User: The target is a dehydrogenase from Sphingomonadales.

Target sequence: MKKSLLICAMTALAFSSGASAARETVAQKGEARLAKMLEGRVAGEPRSCIPVMLSDRLQVIDQTAVVYDAGKTIYVARPQNPKSLDSDDILVIKRFGSELCKQDVIHTIDRTMGFMTGVIFLDDFVPYTKP

Starting minibinder: SNEPVMVLPLKYVVPELAEDLGKDTIEFTKDGDTLSADINDKWQAEARYNPESEQYSGEISTKDGKESYLIVLRQ

Here is the predicted structure of the unmutated complex.
């Protein structure tokens, strides 16, 4: 993978090689954002279910992960099919009680017409905790 | 600030919820970073904007807190 993006940014006026400038993919941008969120944290044991008490702390990182930021701990679950994670769609999860589990049915729906665009299957939630 | 700013179409994915709500969509109003809907005697919805993700996240829930759907959508 080209690492010339930084060089391209430094030489924006110099057409160092016209069509050769590499752009970060959606997946690369997602991984970089996830890495920044997890800085200084230590991975714990994977879990199938996590408590989600504050539903406004849930987010999607496109093609990368579903993330629940509980403050001291950030829970990260990766999609089995990364392309299924697209925040342009509405994510809807029926849950029972206050937990979110990887086996819960996660629908994506088209925000305009309301038809189902897919189902997301997650791997285990990995907790990342500040020491 | 009570005009609907977002309509969530539920008919095709969650028809049992739409039937229970008595409508096919949820119309949110926006107040600052919060989208909210007082749907009926049983159901409400709320989602809050996260500027880091540029997403609203929240839930459609019963007022007694026993049932909920987590939702995530972008602005």

All structures and binding effects here are model predictions, not experimental findings.

What happens on mutating binder leucine 73 to phenylalanine?

Model: It comes out ahead in the prediction and becomes the parent, the design that further mutations build on. Both side chains, on the binder's last strand, rest against target Ile90, and the broader ring may cover that hydrophobic residue better. Elsewhere, binder Gly58 gains a backbone hydrogen bond with target Ser55.

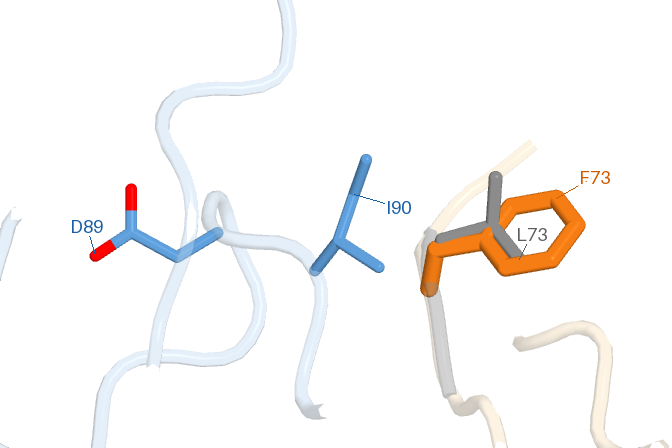
Leucine 73 to phenylalanine, with the old side chain gray, the new one orange, and target Asp89 and Ile90 blue. Only one of the repeated predictions is pictured each time, with dashes for its possible hydrogen bonds; the discussion ignores those that don't recur across predictions.

User: What about tyrosine 12 to leucine with arginine 74 to tyrosine?

Model: The score is about level, so the parent stays. In its loop, binder Leu12 keeps target Phe115 and trades Met116 for Ile109 and Gly114. On the last strand, binder Tyr74 gives up the salt bridge to target Asp88 but hydrogen-bonds to Ser87. Gains and losses may cancel.

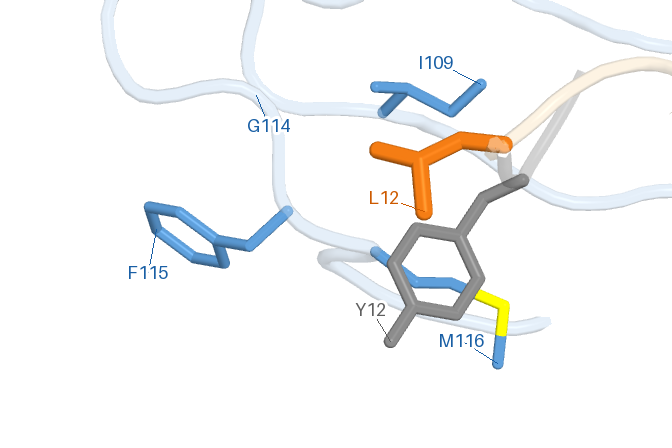
Tyrosine 12 to leucine, with target Ile109, Gly114, Phe115 and Met116.

User: And valine 72 to alanine with glutamine 75 to glutamate?

Model: This step roughly ties with the parent and is not kept. Binder Ala72 loses side-chain contact with target Leu58, Gln59 and Leu91, and the binder's terminal residue loses its hydrogen bond to target Arg111. Backbone pairing with target Leu91 survives, which may be why a smaller side chain is tolerated.

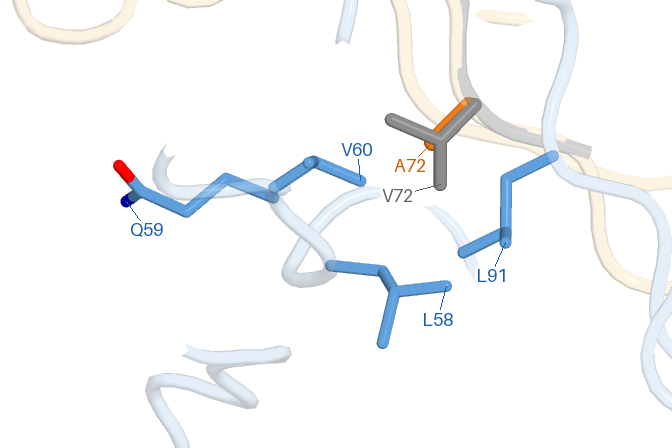
Valine 72 to alanine, with target Leu58, Gln59, Val60 and Leu91.

User: How does serine 68 to tryptophan fare alongside glutamine 75 to glutamate?

Model: The prediction hardly moves, and the parent stands. Binder Trp68, on the last strand, keeps the backbone bond with target Arg95 and also lies against that residue. Perhaps offsetting this, binder Glu59 loses its salt bridge to the same arginine, and Glu75 again only grazes target Arg111.

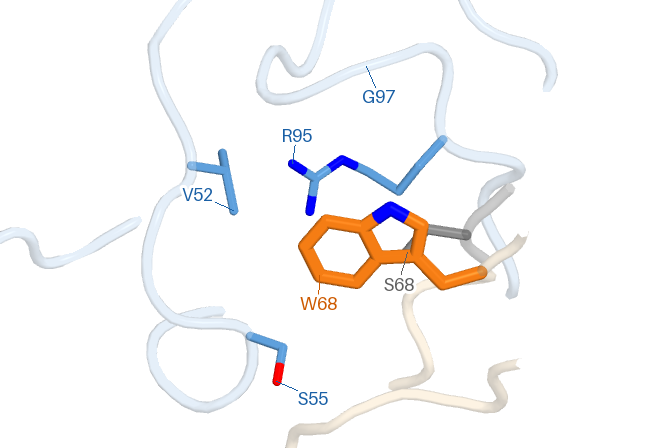
Serine 68 to tryptophan, with target Val52, Ser55, Arg95 and Gly97.

User: What comes of tyrosine 12 to arginine, glycine 58 to arginine and tyrosine 69 to glutamine?

Model: The design falls far behind in the prediction and is dropped. Binder Arg12 leaves target Phe115 and Met116 for the Arg111 backbone. Binder loop position 58 loses its bond with target Ser55, and last-strand position 69 loses target Val92. Reduced hydrophobic contact and bulk in place of glycine are both plausible causes.

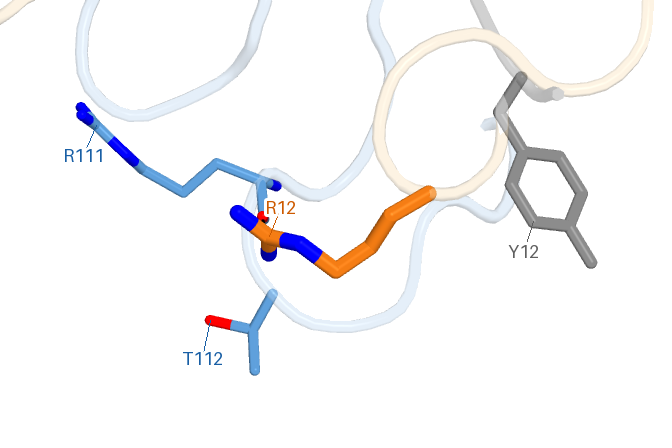
Tyrosine 12 to arginine, with the old binder laid onto the new pose, near target Arg111 and Thr112.

User: What about glutamine 55 to methionine, glutamate 59 to isoleucine and arginine 74 to lysine?

Model: They come out about even, leaving the parent in place. Among these binder strand positions, Met55 loses the hydrogen bond to target Val60 while still touching it, and Ile59 cannot form the salt bridge to target Arg95. Binder Lys74 preserves the charge pairing with target Asp88.

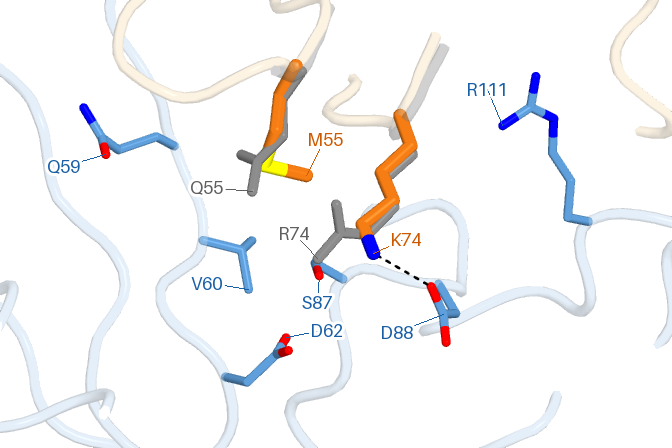
Arginine 74 to lysine and glutamine 55 to methionine, with target Val60, Ser87, Asp88 and Arg111.

User: And serine 68 to alanine with valine 72 to tyrosine?

Model: That pair is inferior by the score and is set aside. Both positions keep their backbone bonds, but binder Tyr72 packs only against target Leu58, where valine also reaches Gln59 and Leu91. Since alanine is tolerated there, the ring may be too large, though this step does not isolate it.

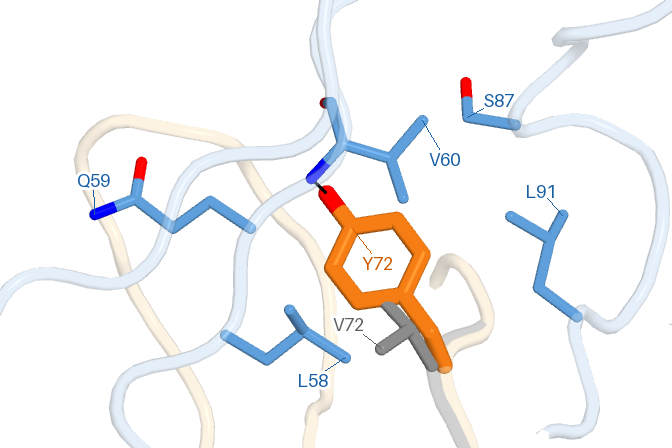
Valine 72 to tyrosine, with target Leu58, Gln59, Val60 and Leu91.

User: What do methionine 6 to phenylalanine, valine 13 to alanine and valine 14 to leucine do?

Model: Together they come out ahead and form the new parent. Binder Phe6, on the first strand, gains contact with target Ile90. In the binder's loop, Ala13 keeps target Ile109 and swaps Val92 for Met116. Binder Leu14 reaches target Val92 and Ile109, where valine has no stable contact. Fuller coverage of this hydrophobic patch probably helps, but the credit belongs to the set.

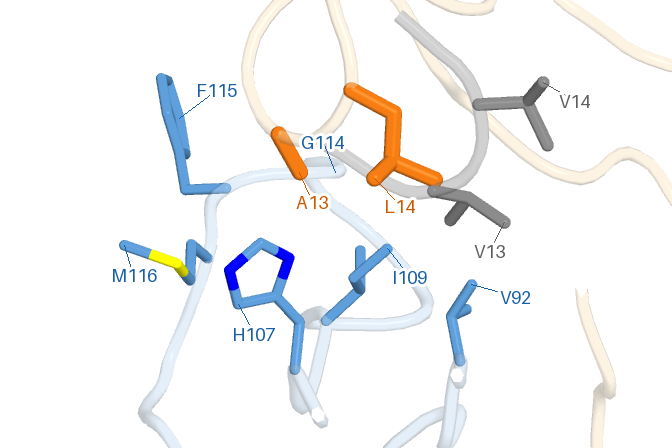
Valine 13 to alanine and valine 14 to leucine, with the old binder laid onto the new pose, near target Val92, Ile109 and Met116.

User: How about glycine 58 to glutamine with isoleucine 71 to valine?

Model: By the score this is far inferior, so neither is kept. Binder Gln58 loses the backbone bond with target Ser55, and the shorter Val71, on the binder's last strand, only brushes target Val92. Both replacements of binder Gly58 accompany large drops, suggesting that its small size or backbone freedom matters, although neither occurs alone.

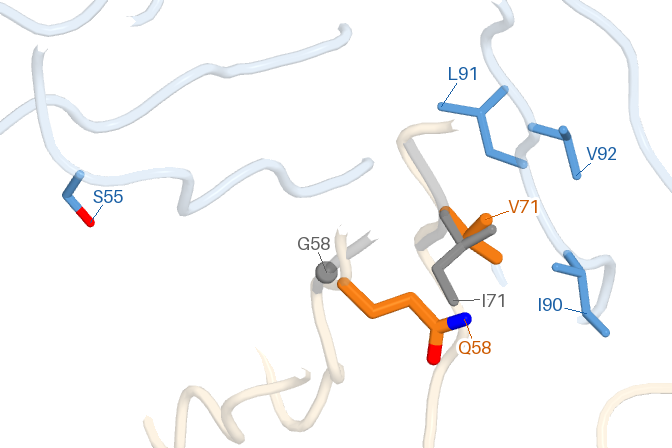
Isoleucine 71 to valine and glycine 58 to glutamine, with target Ser55, Ile90, Leu91 and Val92.

User: What follows from leucine 14 to arginine, glutamate 52 to glutamine and leucine 70 to alanine?

Model: The result comes out behind, and the parent holds. Binder Ala70, in the last strand, keeps its backbone pairing but loses target Val52, Ser55, Leu58 and Leu100. Binder Arg14 exchanges packing on target Val92 and Ile109 for hydrogen bonds and contact with His107. Either hydrophobic loss could be responsible, while binder loop position 52 scarcely meets the target in either form.

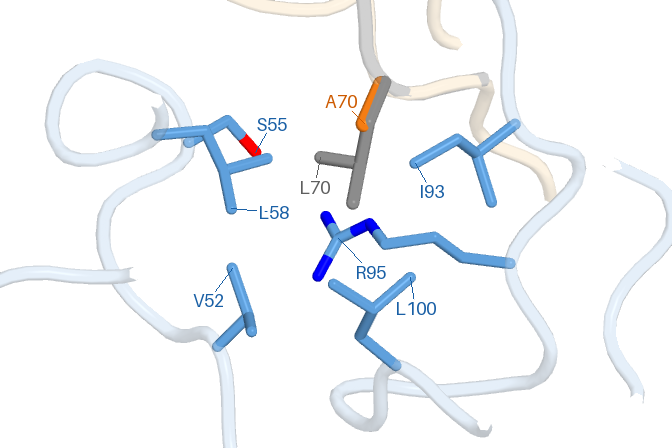
Leucine 70 to alanine, with target Val52, Leu58, Ile93 and Leu100.

User: And serine 53 to glutamate with arginine 74 to tyrosine?

Model: This step is inferior by the score and is discarded. Binder loop residue Glu53 gains a salt bridge to target Arg33, while binder Tyr74 loses the one to target Asp88. Binder Ser57 and Gly58 also lose their bonds to target Ser55. The same tyrosine appears in an earlier tie, so it cannot simply take the blame.

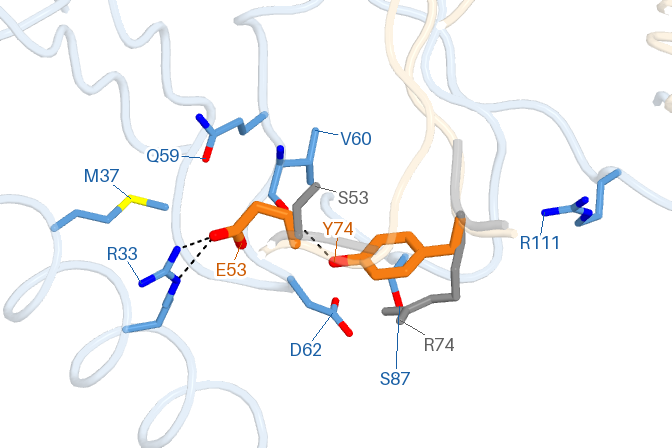
Arginine 74 to tyrosine and serine 53 to glutamate, with target Arg33, Gln59, Ser87 and Arg111.

User: What does tyrosine 12 to glutamate do alone?

Model: It makes little difference to the prediction and is not adopted. Binder Glu12 still leans on target Phe115, so that contact apparently needs no aromatic partner. Binder Glu16 also gains a salt bridge to target Lys94.

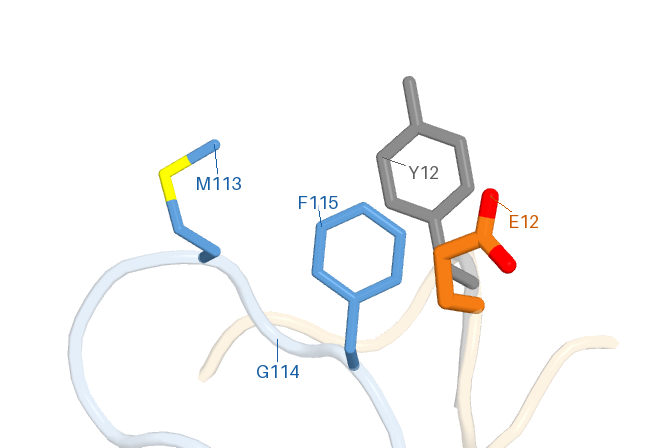
Tyrosine 12 to glutamate, with target Met113, Gly114 and Phe115.

User: What about alanine 13 to isoleucine, tyrosine 69 to phenylalanine and isoleucine 71 to leucine?

Model: They score about the same as the parent, which stays. Binder Phe69 and Leu71 retain the old contacts around target Val92, suggesting that similar hydrophobic groups suffice. Binder Ile13 moves from target Ile109 and Met116 to Val92, while binder Leu14 loses its packing, as if the two loop neighbors compete for space.

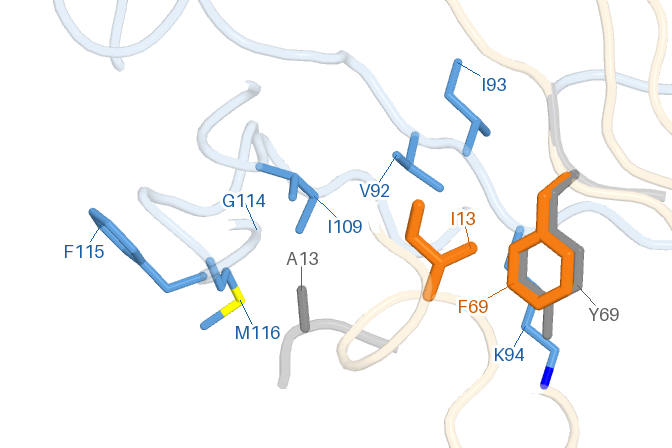
Tyrosine 69 to phenylalanine and alanine 13 to isoleucine, with target Val92, Lys94, Ile109 and Met116.

User: How do serine 53 to asparagine, serine 57 to arginine and leucine 70 to isoleucine fare?

Model: The prediction puts them behind, and none carries forward. On the binder's fifth strand, Arg57 loses serine's hydrogen bonds to the backbone of target Ser55 and Leu58. Binder Ile70 gains packing on target Ile93 but loses Val52, Ser55 and Leu100, and binder Asn53 shifts from target Gln59 to Arg33. Poorer fit at binder position 57 or 70 could explain it.

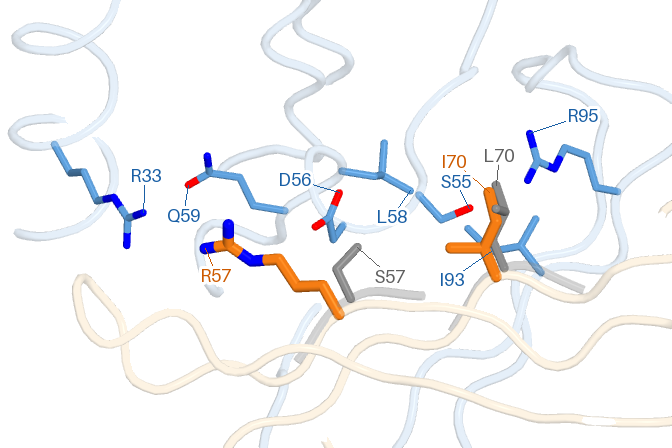
Leucine 70 to isoleucine and serine 57 to arginine, with target Ser55, Asp56, Leu58 and Ile93.

User: And glutamine 55 to methionine with serine 68 to asparagine?

Model: The score is essentially unchanged, so the parent remains. Binder Met55 again trades a hydrogen bond to target Val60 for contact with Ser87, and binder Asn68 keeps both hydrogen bonds with target Arg95. Both binder positions seem permissive.

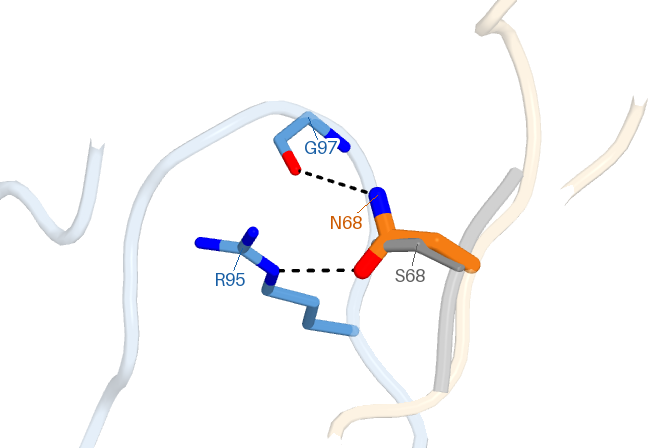
Serine 68 to asparagine, with target Arg95 and Gly97.

User: What about tyrosine 12 to leucine, serine 53 to aspartate and tyrosine 69 to histidine?

Model: They come out neither ahead nor behind and are not kept. Each retains its target partners: Phe115 for the leucine, Gln59 for the aspartate, and Val92 and Lys94 for the histidine. Binder Gly58 loses its bond to target Ser55, so that bond alone seems unable to explain the large drops when glycine is replaced.

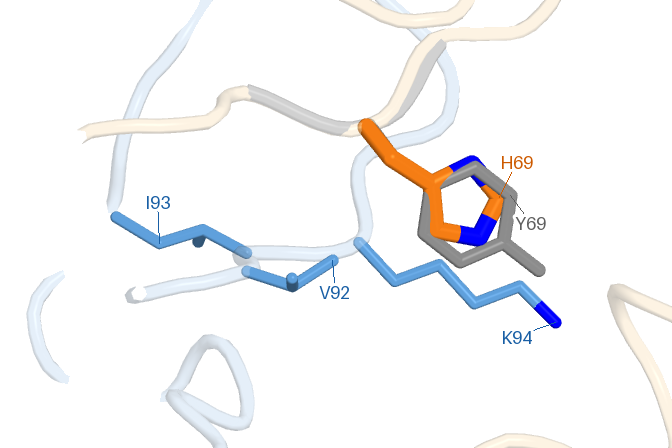
Tyrosine 69 to histidine, with target Val92, Ile93 and Lys94.

User: What happens with glutamine 55 to histidine and serine 57 to arginine?

Model: The design is inferior by the score, and the parent stands. Binder His55 preserves glutamine's contacts, which points suspicion at the arginine. It replaces serine's bonds to target Ser55 and Leu58 with one to Asp56 and lies against the target's own Arg57. A long, positive side chain probably fits poorly so near the target backbone.

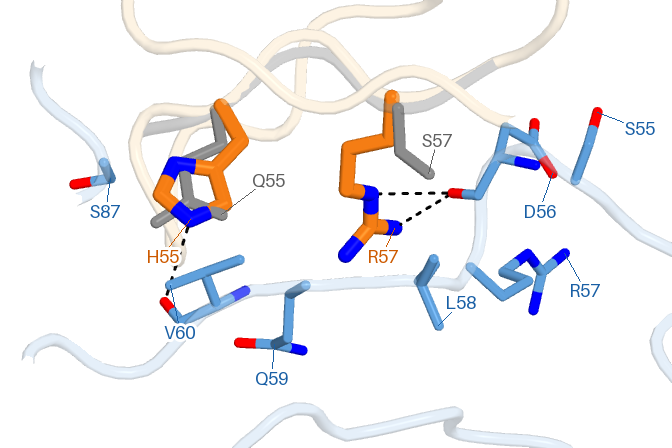
Serine 57 to arginine and glutamine 55 to histidine, with target Ser55 through Val60.

User: And proline 9 to arginine with aspartate 20 to arginine?

Model: This pair is superior by the score and becomes the parent. The contacts do not readily explain why. Binder Arg9, on the first strand, only skims target Gly114, where proline packs, and the binder's helix now places Arg20 near the like-charged target Lys94. The benefit may be indirect, as binder Leu14 and Tyr69 gain contact with target His107 and Ile93, respectively.

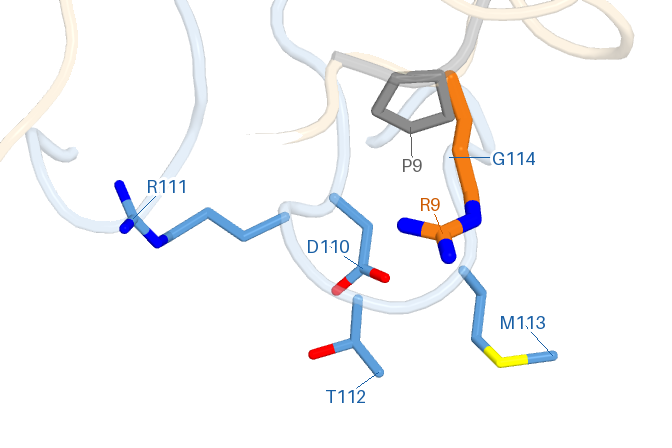
Proline 9 to arginine, with target Asp110 through Gly114.

User: Which design is best overall?

Model: That parent, which comes out far ahead of the start and has a confidently predicted interface. It carries Phe6, Arg9, Ala13, Leu14, Arg20 and Phe73.

Final sequence: SNEPVFVLRLKYALPELAERLGKDTIEFTKDGDTLSADINDKWQAEARYNPESEQYSGEISTKDGKESYLIVFRQ

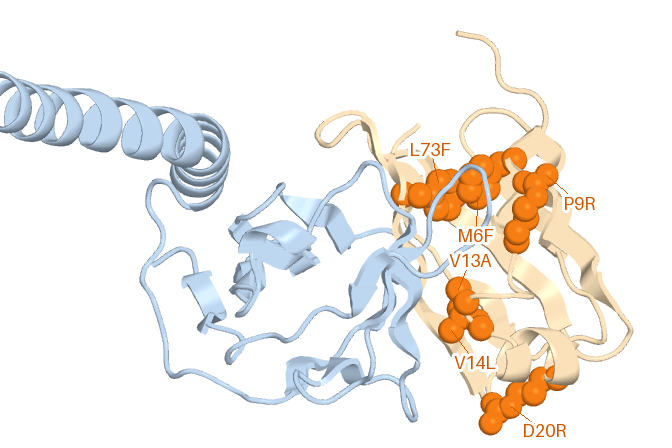
The final complex, with the target pale blue, the binder pale orange and side chains that differ from the start as orange spheres.

User: What does this target want from a binder?

Model: The predictions favor a strand whose positions 70 and 72 pair with the backbone of target Ile93 and Leu91. Along it, they favor binder Leu70 reaching target Val52, Leu58 and Leu100, a small side chain at binder position 72, a ring at 69, and isoleucine or leucine at 71. Binder Phe73, Phe6 and Leu14, beside a small residue at 13, cover the target's hydrophobic Ile90, Val92 and Ile109. Binder Arg74 supplies a charge partner for target Asp88, though it may not be essential.

Against target Ser55 to Leu58, the predictions favor keeping the binder's compact Ser57 and Gly58, while binder positions 12, 55 and 68 accept variety. They disfavor bulk at binder positions 57, 58 and 72 and reduced hydrophobic reach at 70, with the caution that each of these warnings comes from mutations made in combination.